Researcher: How does a helical minibinder cover a site where oily, aromatic side chains lie right beside charged ones? The target is ribosomal silencing factor RsfS from a Chloroflexota bacterium.

Its sequence is: MNSYPPQSPTTSGAIGSIRAPNDACQETRPGVVNGPEGDAIRRLAHELARELAAKSADDVRLMEIAPISPIADYFVLATANTRLHMRGLVDTCRDLAPKGVHPRVEGRADDGWVLVDCGDLIVHLFLADPRRYYGIDELWGDARTLLHLV

The 94-residue starting binder is: MEEEEREERIEAKVEEEIEEIERSRRELRELIQEVERKMKDHPDPPDIPELERILFRAQLTLTLFDIFARRDFPKVRRRLRRRLRRRFRRRRKR

This is the structural model for those sequences.
Amino acid sequence: MNSYPPQSPTTSGAIGSIRAPNDACQETRPGVVNGPEGDAIRRLAHELARELAAKSADDVRLMEIAPISPIADYFVLATANTRLHMRGLVDTCRDLAPKGVHPRVEGRADDGWVLVDCGDLIVHLFLADPRRYYGIDELWGDARTLLHLV
Amino acid sequence: MEEEEREERIEAKVEEEIEEIERSRRELRELIQEVERKMKDHPDPPDIPELERILFRAQLTLTLFDIFARRDFPKVRRRLRRRLRRRFRRRRKR
């Protein structure tokens, strides 16, 4: 049953990696969010990403997460210029959240980082320095980028 | 008969995914503790920026898993079933 001995775990390995279950015995990755529900969430994720950019967020990246993790269907990453700007972007996320979802906010603008949990879509807002210093964009290198607005 | 077998496989995969999430949360908590201990035990370690990156990224990832786990189990299971049933929809033709 054991396919392989595990690789030596490191303390710095795939931290933050969001993976489909299991190892080399994984079946084919369908990874596709299909059907009317999938279409609606995908359209909304694109709309939110464009609206954040229209509200002057920088480096907005929309990523498809469903193929690699059950945690969400999509992530949107965006950079806010100031803490006040970040609070405005959180309001934008609340205004555009999917119907029937009450967005929850995690993290603190004072720490330069906020997550907005919109259910199937999670928005990550960062100030520029934390996004760069902590290598945030590298965390989900396995995820497909659907849209990248600078 | 065949429908019952498919539903049993979906439920088994749901449990597998829940176990994987729980394992990931445990591993992240252990990593965070290990990194915090290294930073505390060495007042000026040579790889402080790397340790800070590891710690922040682990905490962010744990927050994402905590968001998922904080949803009640019926909602978590429903989401997992929805994802798994989408994989199997090709078996039914209209």
């Amino acid at each position: 049953m054991n396919s392989y001995p595990p690789q030596s775990p490191t303390t710095s390995g795939a931290i933050g990696s969001i993976r489909a279950p299991n190892d080399a015995c994984q079946e084919t990755r369908p990874g596709v969010v299909n059907g009317p529900e999938g279409d609606a969430i995908r359209r909304l994720a694109h709309e939110l990403a464009r609206e954040l950019a229209a509200k002057s967020a920088d480096d907005v990246r929309l990523m498809e997460i469903a193929p690699i993790s059950p945690i969400a269907d999509y992530f949107v990453l965006a950079t806010a210029n100031t803490r006040l700007h970040m609070r405005g972007l959180v309001d934008t996320c609340r205004d555009l959240a999917p119907k029937g979802v009450h967005p929850r906010v995690e993290g603190r603008a004072d720490d330069g980082w906020v997550l907005v949990d919109c259910g199937d879509l999670i928005v990550h807002l960062f100030l520029a320095d934390p996004r760069r210093y902590y290598g945030i964009d590298e965390l989900w290198g396995d995820a497909r980028t659907l849209l990248h607005l600078v | 008969m065949e429908e019952e077998e498919r539903e049993e496989r979906i439920e088994a995969k749901v449990e597998e995914e829940i176990e994987e999430i729980e394992r990931s949360r445990r591993e992240l908590r252990e990593l965070i503790q290990e990194v915090e201990r290294k930073m505390k035990d060495h007042p000026d370690p040579p790889d402080i920026p790397e340790l800070e990156r590891i710690l922040f990224r682990a905490q962010l990832t744990l927050t994402l898993f905590d968001i998922f786990a904080r949803r009640d189990f019926p909602k978590v299971r429903r989401r997992l079933r929805r994802r798994l049933r989408r994989r199997f929809r090709r078996r039914r033709k209209r």

Modeller: Every structure and effect described here is computed, not measured. The binder's second helix lies across the target's strands, while its third meets neighbouring loops. Each trial is compared with the parent, the best design up to that point.

Researcher: How would Glu17 to Val, in the binder's first helix, change the interaction?

Modeller: It is predicted to weaken it greatly. Glu17 only grazes target Pro21 and Pro70, and valine makes no lasting contact. The binder shifts, and its Arg71 loses a salt bridge to target Asp117. The local contacts don't explain so large an effect, though valine's poor fit to helices may contribute.

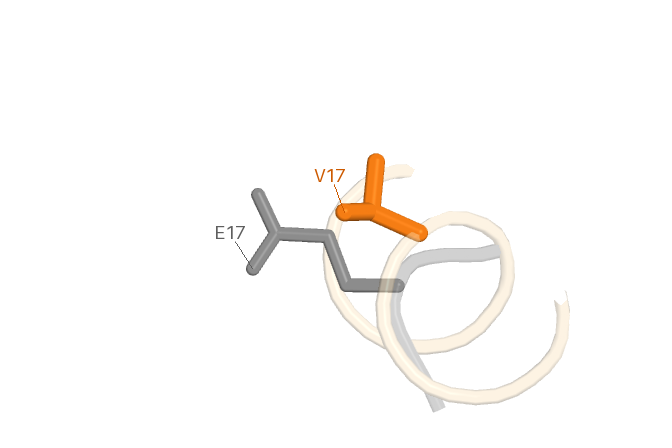
Glu17 to Val, with the old binder laid onto the new pose, the old side chain gray and the new orange; target residues, blue in close-ups, are too distant to draw. The close-ups each come from a single predicted structure, whose polar contacts are dashed; a bond that most other predictions lack is treated as absent in the text.

Researcher: Tighter or looser binding after Phe56 to Asp, in the second helix?

Modeller: Much looser, by prediction. Phe56 nestles among target Trp113, Phe126, Tyr134 and Ile136; with aspartate, the binder cannot be placed reliably. A small, charged group probably cannot repay the cost of shedding water in this hydrophobic patch.

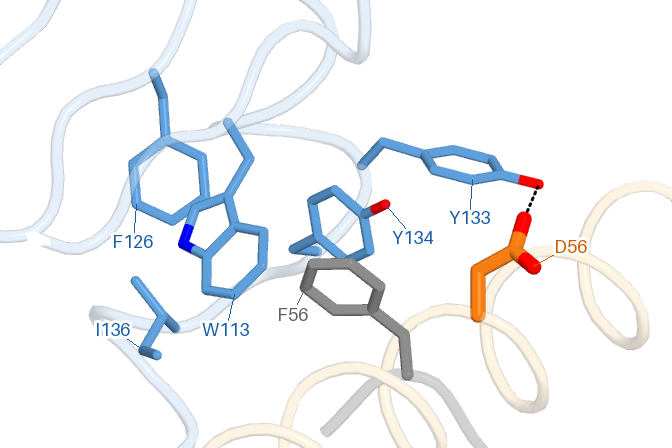
Phe56 to Asp, with target Trp113, Phe126, Tyr134 and Ile136.

Researcher: Tell me how Leu60 to Val, a turn further along, alters the interaction.

Modeller: The predicted interaction is essentially unaltered, so the parent stays. Both side chains rest against target Trp113 and Trp140, although the pose moves. A smaller hydrocarbon seems sufficient here.

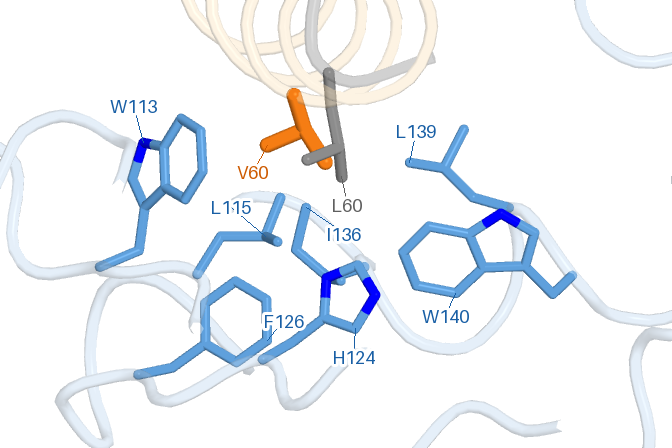
Leu60 to Val, with target Trp113, Phe126 and Trp140.

Researcher: Are Gln59 to Lys, Leu60 to Ile and Leu80 to Val together an upgrade over the parent?

Modeller: Yes, a predicted upgrade, and all three carry forward. In the second helix, Ile60 keeps target Trp113 and Trp140 and adds Phe126, while Lys59 brushes Trp113 where glutamine had no regular partner. In the third, Val80 meets target Pro70 as leucine did. The binder also repositions, pairing its Lys75 with target Asp120. Isoleucine may fit the aromatic patch better, but no single edit can take the credit.

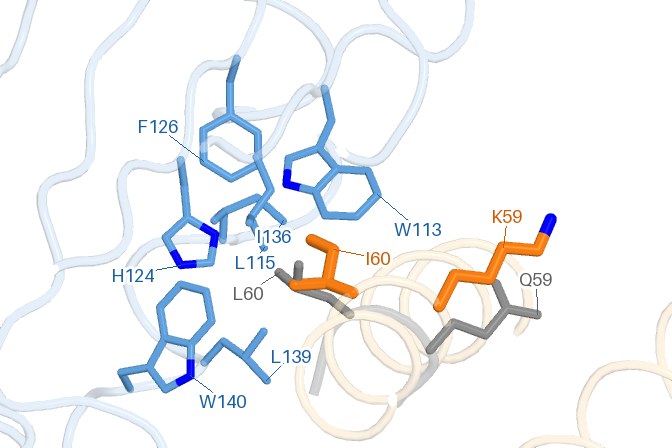
Leu60 to Ile and Gln59 to Lys, with target Trp113, Phe126 and Trp140.

Researcher: Does Leu64 to Glu, in the second helix, improve binding?

Modeller: No, it is predicted to be roughly neutral, and leucine stays. Leu64 sits against target Ile15, Phe75, Leu115, Ile122, His124 and Trp140. Glutamate lies against target Ile71, Phe75 and His124, hydrogen-bonds to that histidine and forms a salt bridge with target Arg19. These polar partners plausibly offset the lost hydrophobic packing.

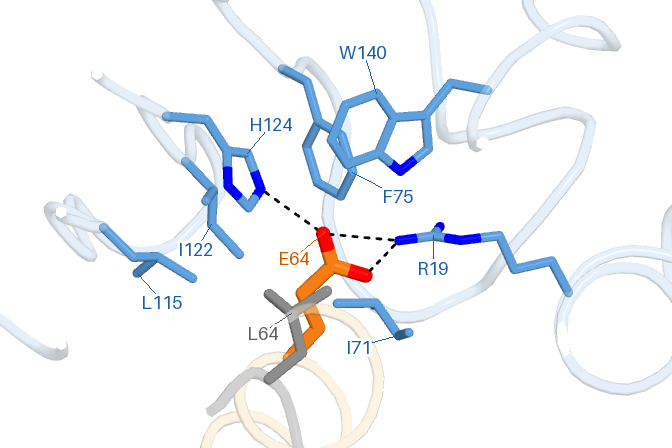
Leu64 to Glu, with target Arg19, Ile71, Phe75 and His124.

Researcher: How would Arg53 to Lys, earlier in that helix, change the interaction?

Modeller: The prediction is that it likely wouldn't, so it isn't kept. The pose adjusts, but either residue leans on target Tyr134, presumably because both offer the ring a long, positively charged side chain.

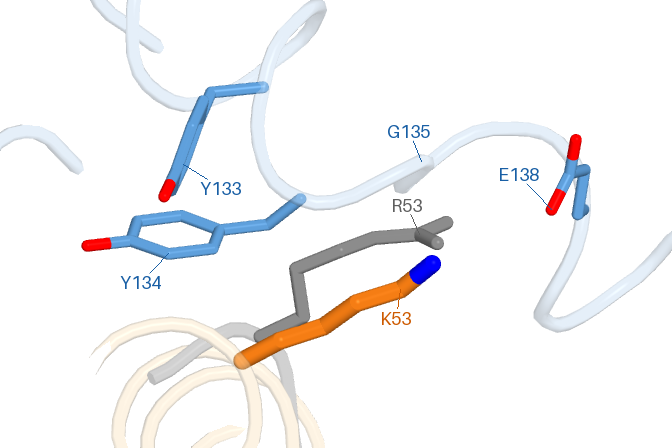
Arg53 to Lys, with target Tyr133, Tyr134 and Glu138.

Researcher: Tighter or looser after Phe65 to Leu, also in the second helix?

Modeller: Neither, really, as modelled, and the parent stands. Phenylalanine contacts target Ala14 and Ile15, whereas leucine only skims target Ile71. Gains elsewhere, including binder Phe56 against target Phe126, may balance the loss.

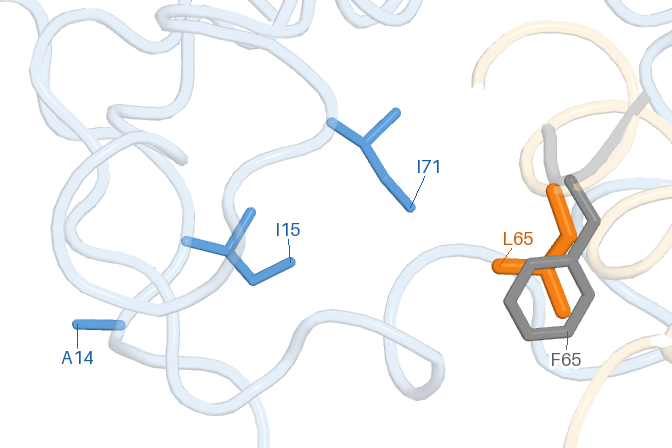
Phe65 to Leu, with target Ala14, Ile15 and Ile71.

Researcher: Is Pro49 to Phe, near the start of the second helix, an upgrade?

Modeller: Yes, it is a computed upgrade and joins the parent. Proline hardly reaches target Tyr133, and phenylalanine hardly reaches Tyr134, so direct contact doesn't explain it. Elsewhere, binder Glu17 and Glu20 settle against target Pro21, suggesting an indirect effect on how the helices sit.

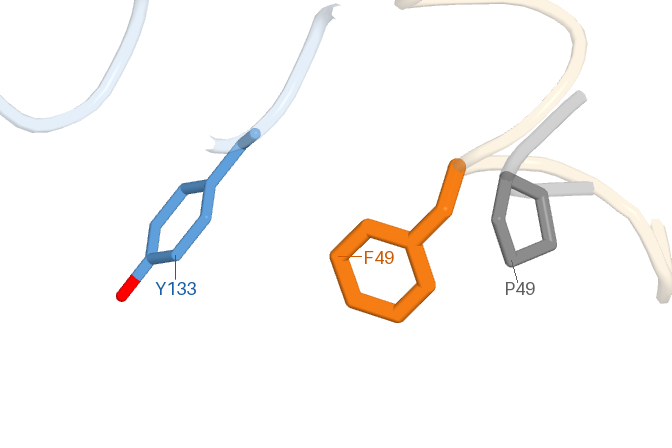
Pro49 to Phe, with target Tyr133.

Researcher: Does Arg83 to Phe, in the third helix, improve binding?

Modeller: Yes, predicted binding improves, and this becomes the parent. Arginine's salt bridge to target Asp23 gives way to a ring lying on target Ile68, Ser69 and Pro70. Covering that largely nonpolar loop is probably worth more than an ion pair competing with water. Binder Glu52 also gains a hydrogen bond to target Tyr134.

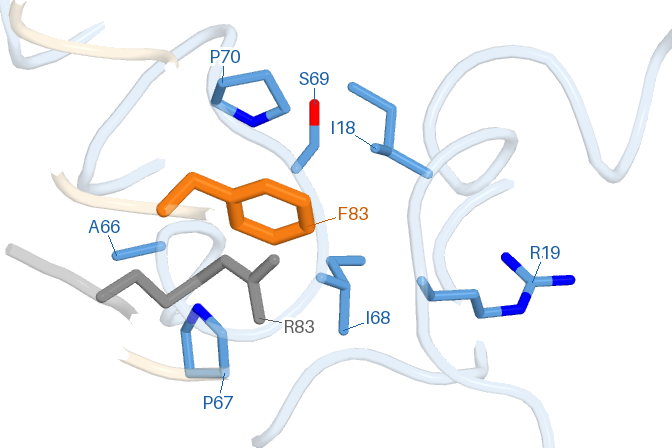
Arg83 to Phe, with target Ile68, Ser69 and Pro70.

Researcher: How would Ile67 to Val, late in the second helix, change the interaction?

Modeller: Little change is expected, and isoleucine remains. Valine loses target Leu115 but still meets Glu106 and Asp117, so isoleucine's extra carbon appears to add little.

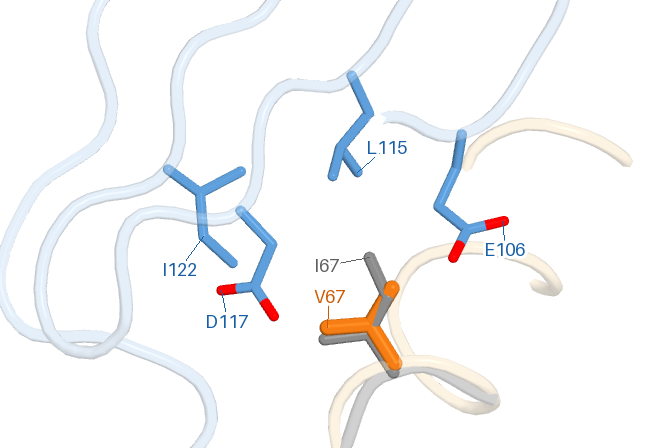
Ile67 to Val, with target Glu106, Leu115 and Asp117.

Researcher: Tighter or looser with Arg53 to Lys on the present parent?

Modeller: Neither, in the prediction, so arginine stays. Lysine again preserves the second helix's contact with target Tyr134, suggesting that the two are interchangeable here.

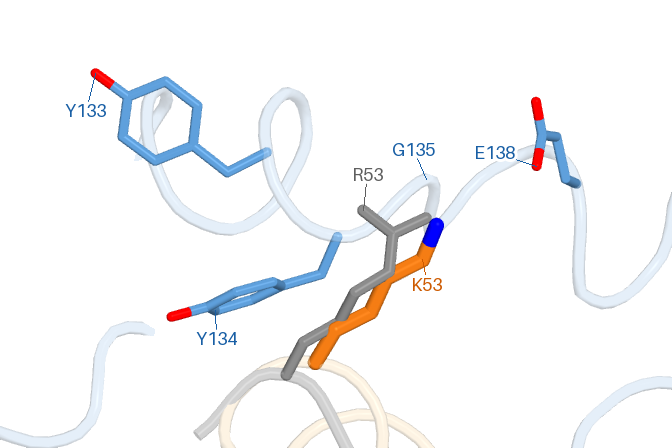
Arg53 to Lys, with target Tyr133, Tyr134 and Gly135.

Researcher: Tell me how the interaction responds to Glu16 to Gln, Arg37 to Lys and Phe56 to Leu together.

Modeller: Its computed strength is about the same, and none is kept. Positions 16 and 37, in the first helix, have no stable target contact before or after. In the second, Leu56 retains target Trp113, Tyr134 and Ile136 but gives up Phe126 and Pro130.

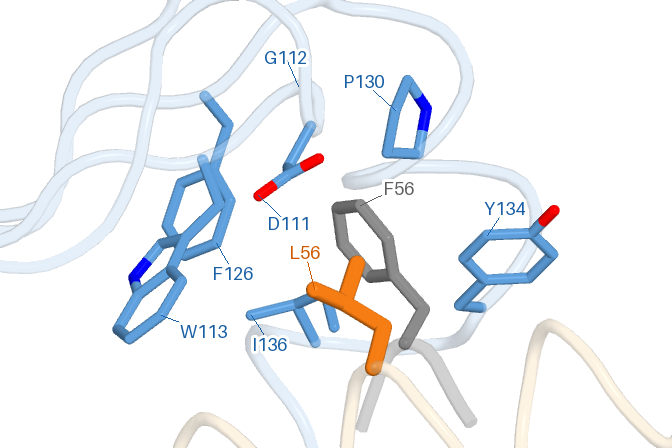
Phe56 to Leu, with target Trp113, Phe126, Pro130 and Tyr134.

Researcher: Is Phe56 to Leu alone an upgrade?

Modeller: No, it is a predicted sideways move, leaving the parent as it is. The same contacts survive, and binder Ile60 again picks up target Ile136 and Leu139. Taken with the aspartate result, this suggests that position 56 needs hydrophobic bulk more than an aromatic ring.

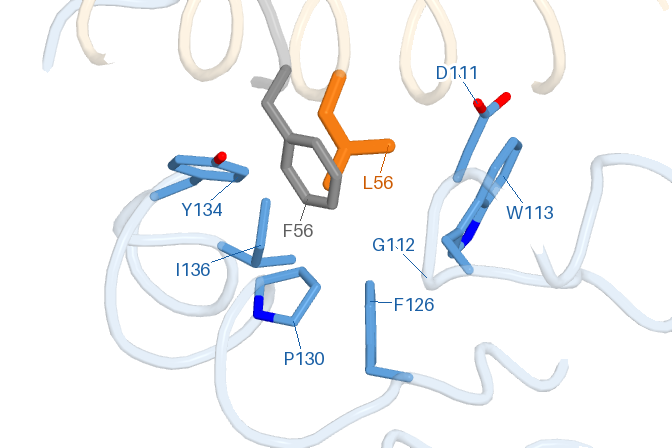
Phe56 to Leu, with target Trp113, Tyr134 and Ile136.

Researcher: Does Glu17 to Tyr, in the first helix, improve binding?

Modeller: No, it is modelled as roughly neutral and isn't adopted. In this parent glutamate has no steady partner, while tyrosine reaches target Ala20 and Pro70. Added contact need not help, and the earlier valine result probably reflects something other than a need for negative charge.

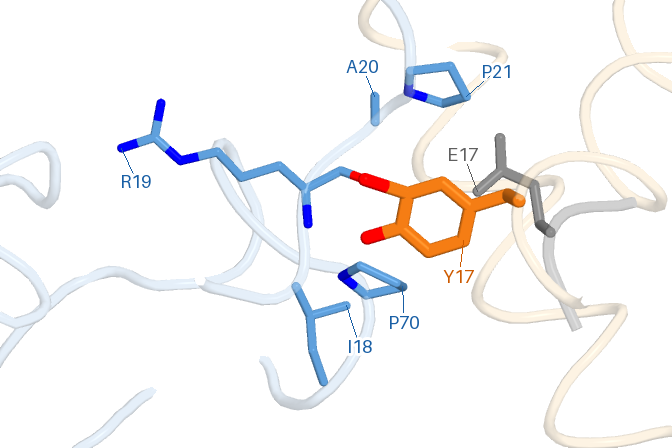
Glu17 to Tyr, with target Ala20, Pro21 and Pro70.

Researcher: How would Lys93 to Arg, at the tip of the third helix, change the interaction?

Modeller: It is predicted to make little difference, so lysine stays. Neither residue engages the target consistently, and the charge is conserved. New contacts elsewhere, such as binder Phe83 with target Ala20, bring no evident benefit.

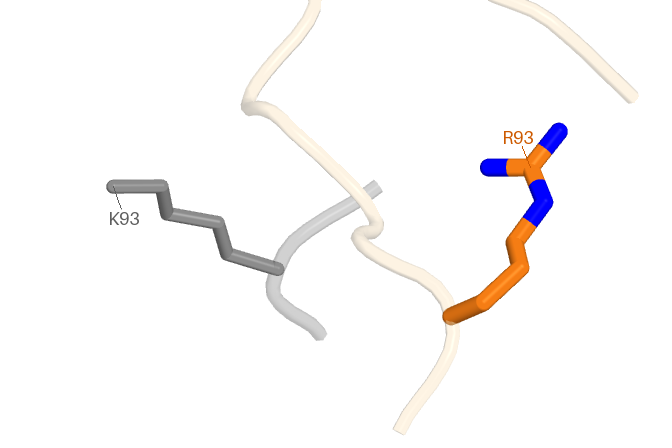
Lys93 to Arg, with the old binder laid onto the new pose and no target residue near enough to draw.

Researcher: Tighter or looser after Glu17 to Ala, Arg79 to Gln and Arg90 to Leu?

Modeller: Far looser, by prediction, and all are discarded. In the third helix, Arg79 forms salt bridges with target Asp73 and Asp120 and hydrogen-bonds to the backbone of target Pro70 and Ala72. Glutamine keeps none of this. Leu90 loses arginine's contact with target Glu27, while position 17 stays disengaged. The binder shifts and loses packing against target Tyr4. Losing Arg79 is the likeliest cause, but no variant isolates it.

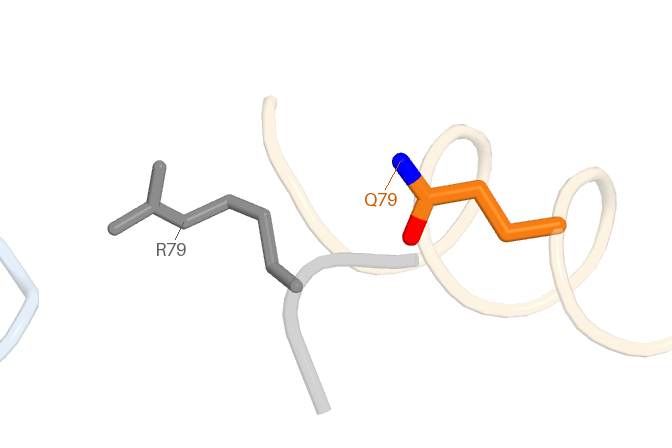
Arg79 to Gln, with the old binder laid onto the new pose and no target residue near enough to draw.

Researcher: Which design is best overall?

Modeller: The one carrying Pro49 to Phe, Gln59 to Lys, Leu60 to Ile, Leu80 to Val and Arg83 to Phe. Its predicted binding is far better than the starting design's, and its interface is modelled with confidence.

Its sequence is: MEEEEREERIEAKVEEEIEEIERSRRELRELIQEVERKMKDHPDPPDIFELERILFRAKITLTLFDIFARRDFPKVRRRVRRFLRRRFRRRRKR

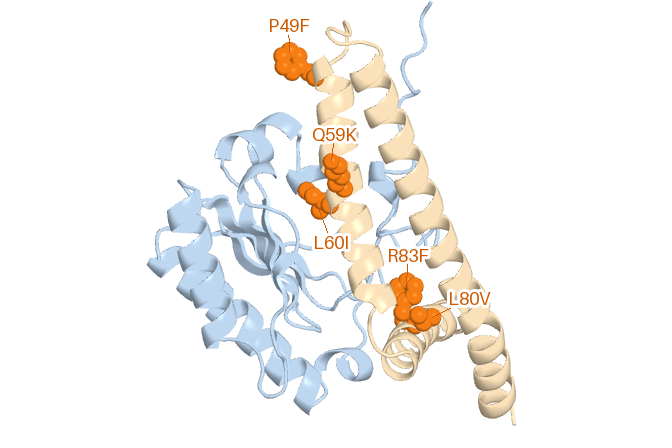
The whole final complex, with the target pale blue, the binder pale orange and side chains that differ from the start as orange spheres.

Researcher: What does this target want from a binder?

Modeller: The predictions favor a hydrophobic face on the second helix, with phenylalanine or leucine at 56 and a branched hydrocarbon at 60, covering the aromatic patch around target Trp113. Position 64 takes leucine, or glutamate when it finds polar partners, and 67 takes isoleucine or valine. Phenylalanine is favored at 83, against the target's Ile68 to Pro70 loop, and at 49 for less clear reasons.

Around that face, binder Arg70, Arg71, Arg79 and Arg82 pair with target carboxylates, although only Arg79 is probed, and only alongside other edits. The predictions argue against aspartate at 56, valine at 17, and the combined change that strips the arginines from 79 and 90.